Shaping an antibody to a loop and helix of an HNH motif protein

A tryptophan, set on a loop just beyond two prolines and a glutamine, is the landmark of this site. The same loop carries an aspartate, and a helix alongside offers a second tryptophan. The target is an HNH endonuclease signature motif containing protein from unclassified Knoellia, possibly a single domain of it, and the binder is an antibody Fv. Every structure and outcome here is predicted by a model, and none is measured.

The target sequence is: MRSWTGGWRSGTNAVAQTKRLWLRDGGCTYPGCDAPPQWTDAHHLVHWADAGPSNLGNAALLCERHHTVVHSRRYAGRVVRDAHGERVEWDLVRGSYDELLARRAAQEPA

The starting design is: VH: EVQLQQSGPELVKPGASVKVSCKASGYTSTKSAIYWVKQNHGESLEWIAYILLGNGKTFYNQKFQGKATVTLDKSSSTAFMHLNSLTSEDSAVYYCARAHLGLDFWGQGTLVTVSA VL: QAVVTQESALTTSPGETVTLTCRSSTGPIRLTSYLNWVQEKPDHLFSGLIGVGFIRAPGVPARFSGSLTGDKAVLTITGAQTEDEAIYFCALGYGKLLVFGGGTKLTVL

This is the structural model for those sequences.
């Protein structure tokens, strides 16, 4: 299982993106979870192993418990924007992550 | 803004117990915690415990396990810390603090004096 | 077992830039560390200054900023003012635990 890696951790904007991630999420992003910020880590929405970029638009805070849940159930998460700013939305349908990967693959040139 | 109001000072005898209250006013996130902190002789700070506002789960510094018990009354927005079997070493000022992205709002402190 | 180390005392003058440091005995402090800077003014008046990601607490003046230098966390006061005379505590999370440093007494003369 991979935690936050790649360009964000070592990139030129790492400090600014880390600050924005904390402010955007404020803790675990799994619906109904009250886990505080200190229990969370940054995780790729499109996983690093699936060529997910290391940036704010592909990151979410999750506590250890819910990180395990989203991976084992293959839930998709995405950053959405509304009138109150950006937030992470989870599609709690088992296997929705795999449907996301299939759509990405269908959109790529051969 | 968030404000934390603590109960008044306590003067008690060795072996007694005290219950310190911490009433939160203003709105705070369910992803927040109330931390309890001891200040010895107006100098060093020690973390005692915290309680999560969203689900009431508690975590303790092992040094205070068995000494302190923290609870939350959501209906009154009040956190409590119970200290038992008090000795002179428990004489200190005790603080509650709201933690989210940091320990940003603090109560005014509660002086506990244990005197024979 | 973790120890958080701070300077015991520093002196500055109004208008000067001063830096306070915070070091962890367990290794380098990181961008993802649960780092807190807290101010104690006279008569036990505590308030948060800087939290995770170096985010300023609500109402904290812009002259207060946090950063990392080498293995240490740094609190910088740019253009110190006489009301900044206080004790500054660093606190670090270690898993679900929290450890305070000994505090730095800042004198502004």
């Amino acid at each position: 299982m991979r935690s936050w890696t790649g360009g964000w951790r070592s990139g030129t904007n790492a400090v600014a993106q880390t600050k924005r991630l904390w402010l955007r999420d404020g803790g675990c992003t799994y619906p109904g979870c009250d886990a505080p910020p200190q229990w969370t880590d940054a995780h790729h929405l499109v996983h690093w192993a699936d060529a997910g970029p290391s940036n704010l638009g592909n990151a979410a805070l999750l506590c250890e418990r819910h990180h395990t849940v989203v991976h084992s159930r293959r839930y998709a998460g995405r950053v959405v924007r509304d009138a109150h700013g950006e937030r992470v939305e989870w599609d709690l349908v088992r296997g929705s992550y795999d449907e996301l990967l299939a759509r990405r693959a269908a959109q790529e040139p051969a | 803004e968030v404000q934390l109001q603590q109960s008044g000072p306590e003067l008690v005898k060795p072996g007694a117990s005290v219950k310190v209250s911490c009433k939160a006013s203003g709105y705070t996130s369910t992803k927040s915690a109330i931390y309890w902190v001891k200040q010895n002789h107006g100098e060093s700070l020690e973390w005692i415990a915290y309680i999560l506002l969203g689900n009431g789960k508690t975590f303790y510094n092992q040094k205070f396990q068995g000494k302190a018990t923290v609870t939350l009354d959501k209906s009154s927005s009040t956190a409590f810390m119970h200290l038992n079997s008090l000795t002179s070493e428990d004489s200190a000022v005790y603080y509650c603090a709201r933690a989210h992205l940091g320990l940003d709002f603090w109560g005014q402190g509660t002086l506990v004096t244990v005197s024979a | 077992q973790a120890v958080v180390t701070q300077e015991s005392a520093l002196t500055t003058s109004p208008g000067e830039t001063v830096t306070l440091t915070c070091r962890s005995s367990t290794g380098p402090i990181r961008l993802t560390s649960y780092l807190n800077w807290v101010q104690e003014k006279p008569d036990h008046l505590f308030s948060g200054l800087i939290g995770v990601g170096f985010i300023r607490a609500p109402g904290v003046p812009a002259r207060f900023s946090g950063s990392l230098t080498g293995d240490k966390a740094v609190l910088t006061i740019t253009g110190a003012q006489t009301e900044d005379e206080a004790i500054y505590f660093c606190a670090l999370g270690y898993g679900k635990l929290l450890v305070f440093g000994g505090g730095t007494k800042l004198t502004v003369l």

Binder residues are marked VH or VL and numbered sequentially along each chain. Unmarked residues are the target's. At the start, VH mainly covers the loop from Gly26 to Trp39, while VL meets the helix from Ala14 to Leu23 and also reaches Gln38 and Trp39. Each candidate is built on the working design, the best so far, and compared with it.

The first candidate swaps VH Thr30 to Asp, VH Leu52 to Ile and VL Leu31 to Met. Binding is expected to decrease. VH Thr30, in CDR-H1, had a hydrogen bond to Asp34, and an acid there may repel its partner. VH Leu52 lay against Pro36 and Trp39, and VL Leu31 against Ala14 and Val15. The model cannot place the variant reliably, so its new contacts are unknown, as they are whenever placement is uncertain below. The starting design stays.

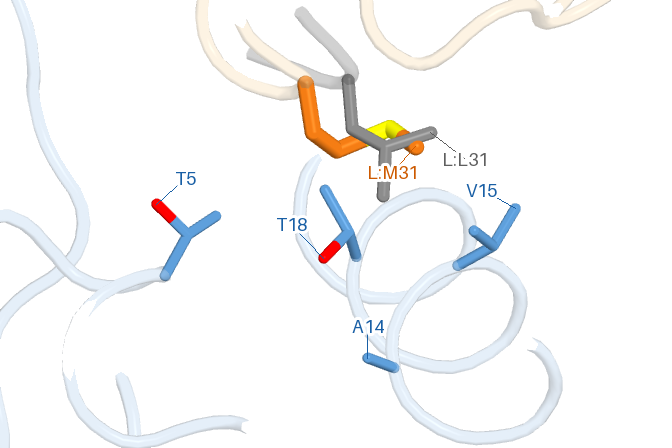
VL Leu31 to Met near Ala14, Val15 and Thr18, with the old side chain gray, the new one orange and target residues blue. The close-ups each come from a single predicted structure, whose polar contacts are dashed; the text counts only contacts that most of the models share.

Next come VH Leu52 to Met, VH Leu101 to His and VL Gly53 to Phe. Predicted affinity worsens, and the swaps are dropped. VH Leu101, in CDR-H3, bridges helix and loop through Trp22, Leu23 and Pro37, a greasy patch that may disfavor polar histidine. Phenylalanine also adds a ring where VL Gly53 only grazed Lys19 and Trp22. With placement uncertain, neither cause can be singled out.

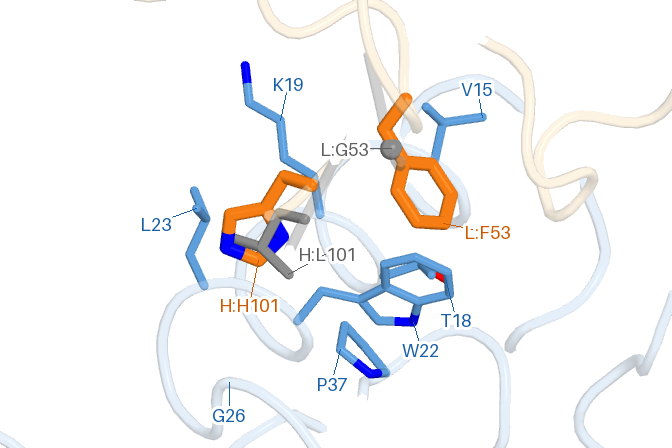
VH Leu101 to His and VL Gly53 to Phe, with Lys19, Trp22, Leu23 and Pro37.

Now take VH Tyr50 to Phe, VL Tyr34 to Phe and VL Gly53 to Ala. In the model, these improve binding. VH Phe50, in CDR-H2, trades a hydrogen bond to Trp39 for nonpolar contact with it, and VL Phe34 still rests against Gln38. The methyl group of VL Ala53, in CDR-L2, reaches Thr18 and Lys19. VL Leu31 also gains Thr18, and VL Thr32 gains Trp22. A closer fit to the helix is a plausible reason, though the credit is shared. All three swaps enter the working design.

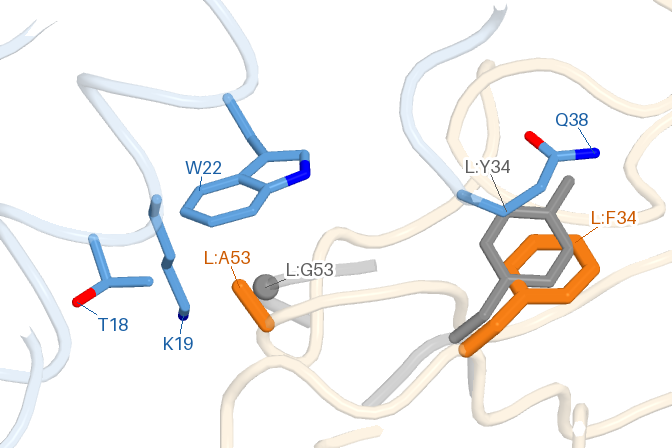
VL Gly53 to Ala and VL Tyr34 to Phe, with Thr18, Lys19, Trp22 and Gln38.

With VH Asn55 to His, VL Leu31 to Phe and VL Thr32 to Ser, binding is expected to fall sharply. VH Asn55 only skirted Asp34, but the two CDR-L1 residues sat on the helix, VL Leu31 against Val15 and Thr18 and VL Thr32 against Trp22. A rigid ring and a lost methyl group may spoil that fit. The complex is too uncertain to tell, and nothing is kept.

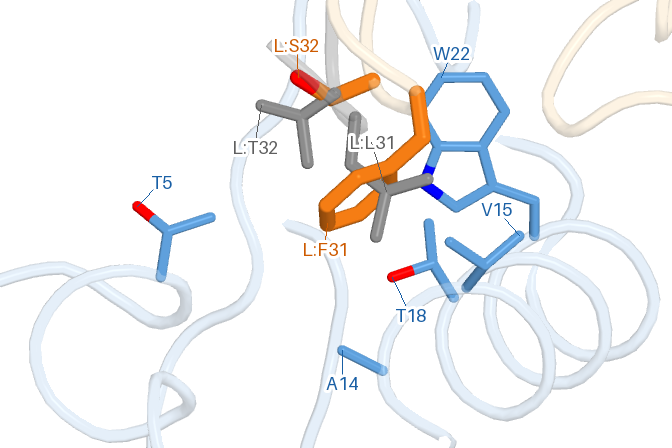
VL Leu31 to Phe and VL Thr32 to Ser, with Val15, Thr18 and Trp22.

The next swap is VH Asn55 to Asp alone. Predicted affinity is maintained. Both side chains merely brush Asp34, which may be why the added negative charge costs so little. The swap is not adopted.

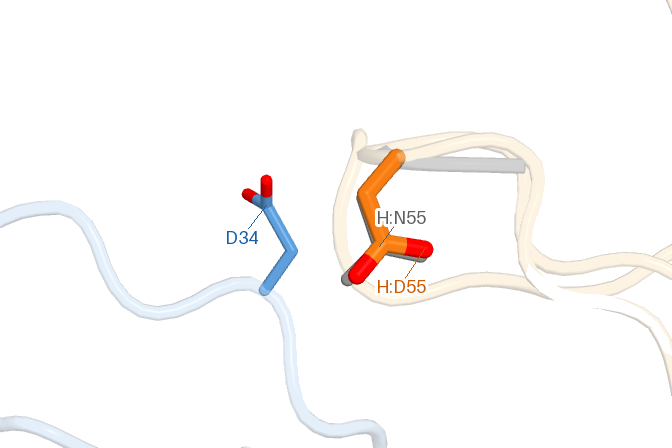
VH Asn55 to Asp beside Asp34.

VL Thr32 to Arg does essentially nothing to modelled binding. The arginine keeps the contact with Trp22 and extends to form a salt bridge with Asp41. Surface salt bridges often barely repay the cost of shedding water and fixing a long side chain, which may apply here. The working design retains threonine.

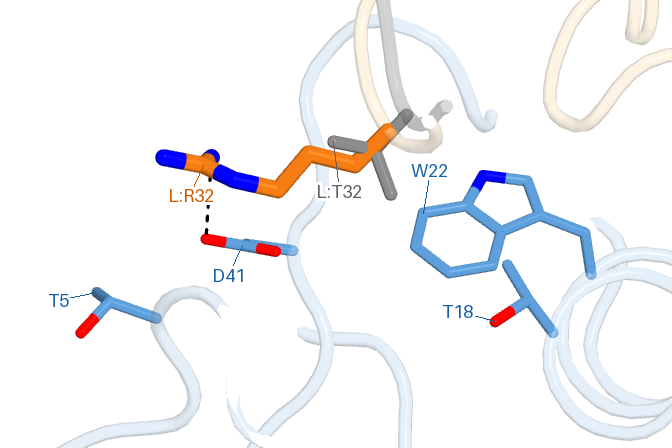
VL Thr32 to Arg, with Trp22 and Asp41.

Once VH Leu52 to Ser, VH Asn55 to Met and VL Phe54 to Ile are made, binding is expected to drop steeply. VH Asn55 and VL Phe54 were marginal, near Asp34 and Lys19 respectively. VH Leu52 covered Pro36 and Trp39, which a small polar serine probably cannot do. That remains an inference, since no dependable complex emerges. The candidate is set aside.

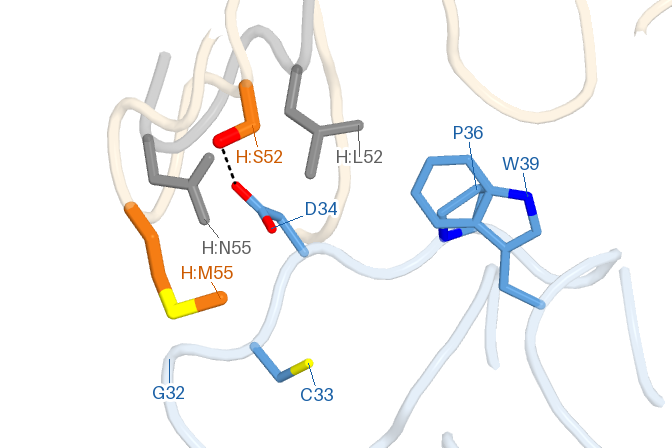
VH Leu52 to Ser and VH Asn55 to Met, with Asp34, Pro36 and Trp39.

Another candidate carries VH Gly54 to Ser, VL Val52 to Ser and VL Phe54 to Tyr. Predicted affinity is much worse, and it is discarded. VL Val52 gave Trp22 a nonpolar neighbor, a role serine is poorly suited to. VH Gly54 hardly met Asp34, but replacing a loop glycine can strain the backbone. VL Phe54 sat at the fringe by Lys19. Uncertain placement leaves the cause open.

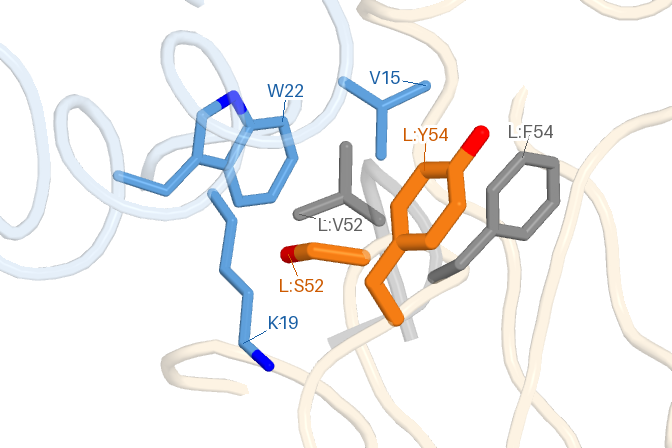
VL Phe54 to Tyr and VL Val52 to Ser, with Val15, Lys19 and Trp22.

Consider VH Thr28 to Ile, VH Tyr35 to Glu and VH Asn55 to Asp. Their modelled effect is to improve binding. VH Glu35, in CDR-H1, hydrogen bonds to Gln38 as the tyrosine did, a natural pairing of carboxylate and amide. VH position 28 has no lasting contact before or after, and VH Asp55, earlier neutral by itself, loses its faint touch on Asp34. These contacts do not explain the gain. All three swaps are carried forward.

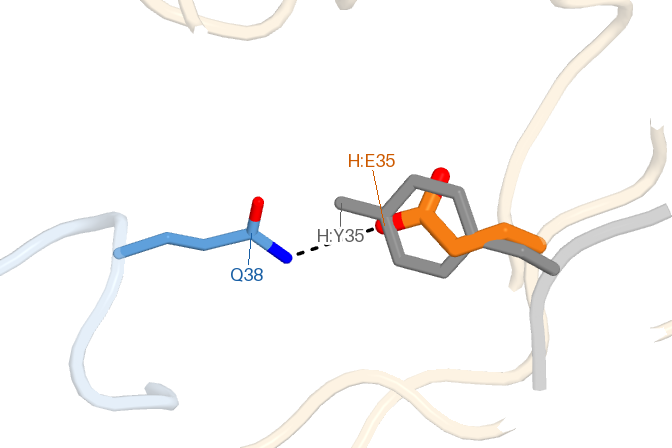
VH Tyr35 to Glu beside Gln38.

With VH Phe50 to Leu, VH Phe59 to Tyr and VL Leu31 to Gly, binding is expected to decrease greatly. VH Phe59 had no consistent contact by now, but the other swaps remove an aromatic ring from Trp39 and a whole side chain from Val15 and Thr18. Lost nonpolar surface is a likely cause, though the model settles on no firm arrangement. The working design is unchanged.

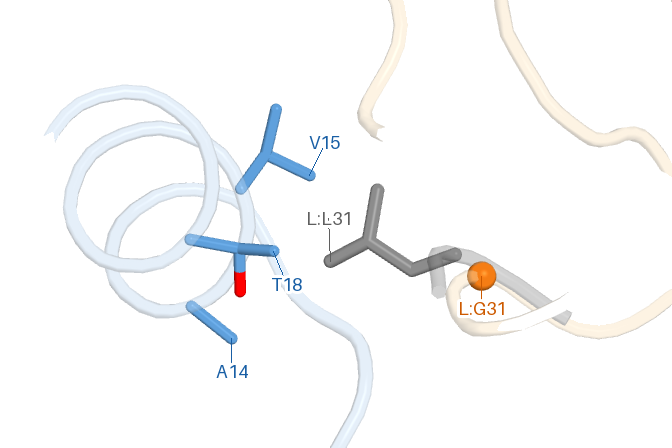
VL Leu31 to Gly, laid onto the earlier design's pose, with Ala14, Val15 and Thr18.

Next are VH Lys31 to Asn, VH Phe50 back to Tyr and VH His100 to Glu. Predicted affinity worsens markedly, and none is kept. VH Lys31 lay along Gly27 and Asp34 and hydrogen bonded to the backbone of Cys28 and Cys33, a reach that asparagine probably lacks. VH His100 rested on Gly26 and Pro37, where a carboxylate may sit badly. The tyrosine restores a hydroxyl beside Trp39. Placement is again unreliable.

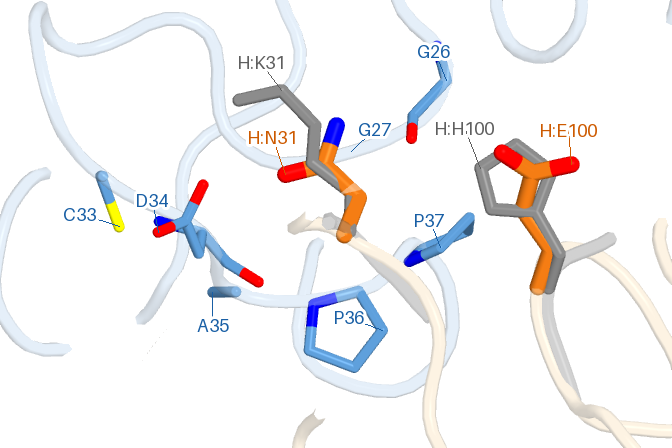
VH Lys31 to Asn and VH His100 to Glu, laid onto the earlier design's pose, with Gly26, Gly27, Cys33, Asp34 and Pro37.

What VH Ala33 to Leu does to modelled binding is improve it greatly. The alanine, in CDR-H1, scarcely reached Gln38, whereas leucine lies against both Pro36 and Trp39. VH Leu52 exchanges its contact with Trp39 for one with Asp34, and VH Asp55 comes close to the like charge of Asp34. This lone swap earns the credit, probably by filling space against two nonpolar rings. It joins the working design.

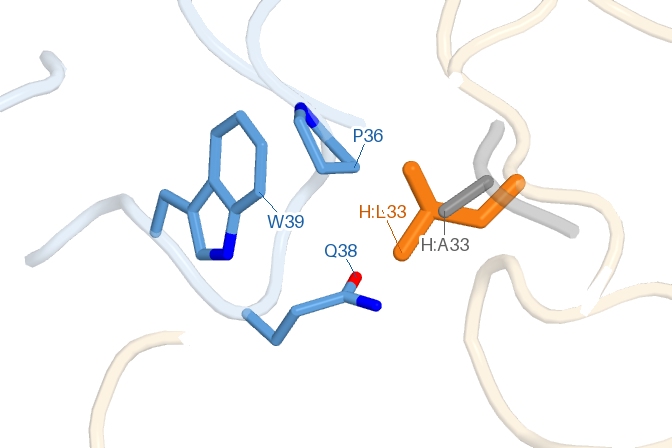
VH Ala33 to Leu, with Pro36, Gln38 and Trp39.

Once VL Phe34 to Ala, VL Phe54 to Thr and VL Lys96 to Gly are combined, binding is expected to decline severely. VL Phe34 supported Gln38, VL Lys96 in CDR-L3 flanked Trp39, and VL Phe54 grazed Val15 and Lys19. Shrinking all three may leave gaps, although the predicted complex is too doubtful to show this. The swaps are dropped.

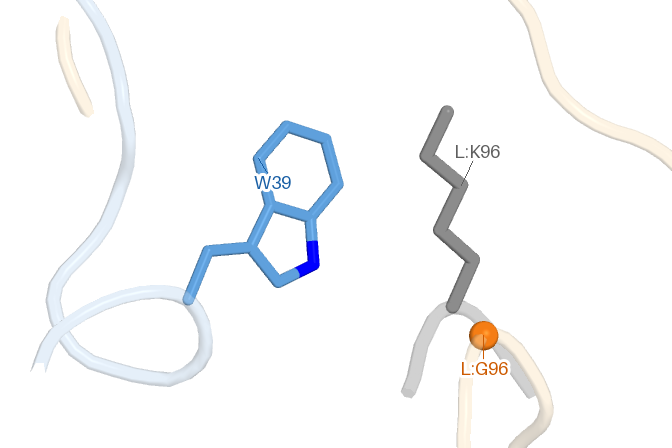
VL Lys96 to Gly, laid onto the earlier design's pose, with Trp39.

A further candidate has VH Leu52 to Met, VL Thr32 to Ser and VL Lys96 to Gly. Predicted affinity is far lower. The old residues met Asp34 and Pro36, Trp22, and Trp39, respectively, so both tryptophans may lose cover. Each swap has appeared in an earlier losing candidate, but never alone, and placement is uncertain here too. The working design stands.

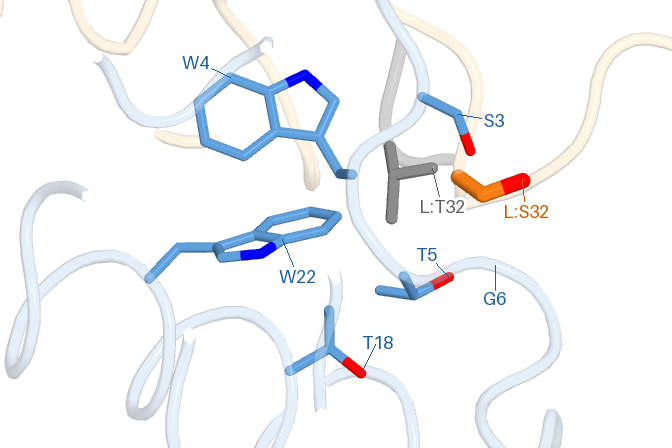
VL Thr32 to Ser, with Thr18 and Trp22.

Now take VH Asp55 to Ser, VL Leu31 to Val and VL Phe34 to Ala. In the model, these reduce binding substantially. VH Ser55 replaces the close like charge with hydrogen bonding to Asp34, and VH Leu52 regains Trp39. However, VL Val31 keeps Thr18 but loses Val15, and VL Ala34 hardly reaches Gln38. The lost contact on the VL side seems to outweigh the better polar pairing, and the candidate is not kept.

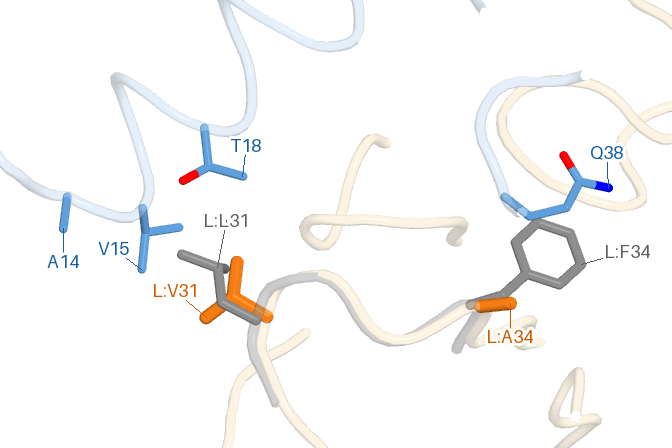
VL Leu31 to Val and VL Phe34 to Ala, with Val15, Thr18 and Gln38.

The best design overall is the one completed by VH Ala33 to Leu. It also carries VH Ile28, Glu35, Phe50 and Asp55, and VL Phe34 and Ala53. It is predicted to bind far better than the start, with a confidently modelled interface, though the hydrogen bond from VH Glu35 to Gln38 is not among its final contacts.

Its sequence is: VH: EVQLQQSGPELVKPGASVKVSCKASGYISTKSLIEWVKQNHGESLEWIAFILLGDGKTFYNQKFQGKATVTLDKSSSTAFMHLNSLTSEDSAVYYCARAHLGLDFWGQGTLVTVSA VL: QAVVTQESALTTSPGETVTLTCRSSTGPIRLTSFLNWVQEKPDHLFSGLIGVAFIRAPGVPARFSGSLTGDKAVLTITGAQTEDEAIYFCALGYGKLLVFGGGTKLTVL

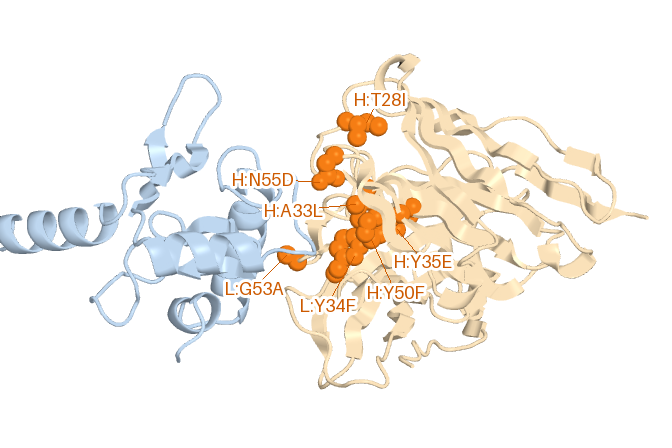
The whole final complex, with the target pale blue, the binder pale orange and side chains that differ from the start as orange spheres.

The predictions favor a binder that surrounds Pro36 and Trp39 with nonpolar surface. Leucine at VH 33 has the clearest support, joined by VH Phe50, VH Leu52 and the long side chain of VL Lys96. Along the rest of the loop, they favor a ring at VL 34 against Gln38, and the long VH Lys31 and the ring of VH His100 as hydrogen-bond partners for the backbone. VH Leu101 links Pro37 to the helix, which is best served by modest, largely aliphatic side chains: VL Leu31, Thr32, Val52, Ala53 and Ile55.

The predictions disfavor shrinking these contact residues, making the leucines polar, or putting bulky rings at VL 31 and 53, though these warnings rest on swaps made in groups. A salt bridge to Asp41 brings no predicted gain, and hydrogen bonding to Asp34 does not rescue a design that gives up close contact elsewhere.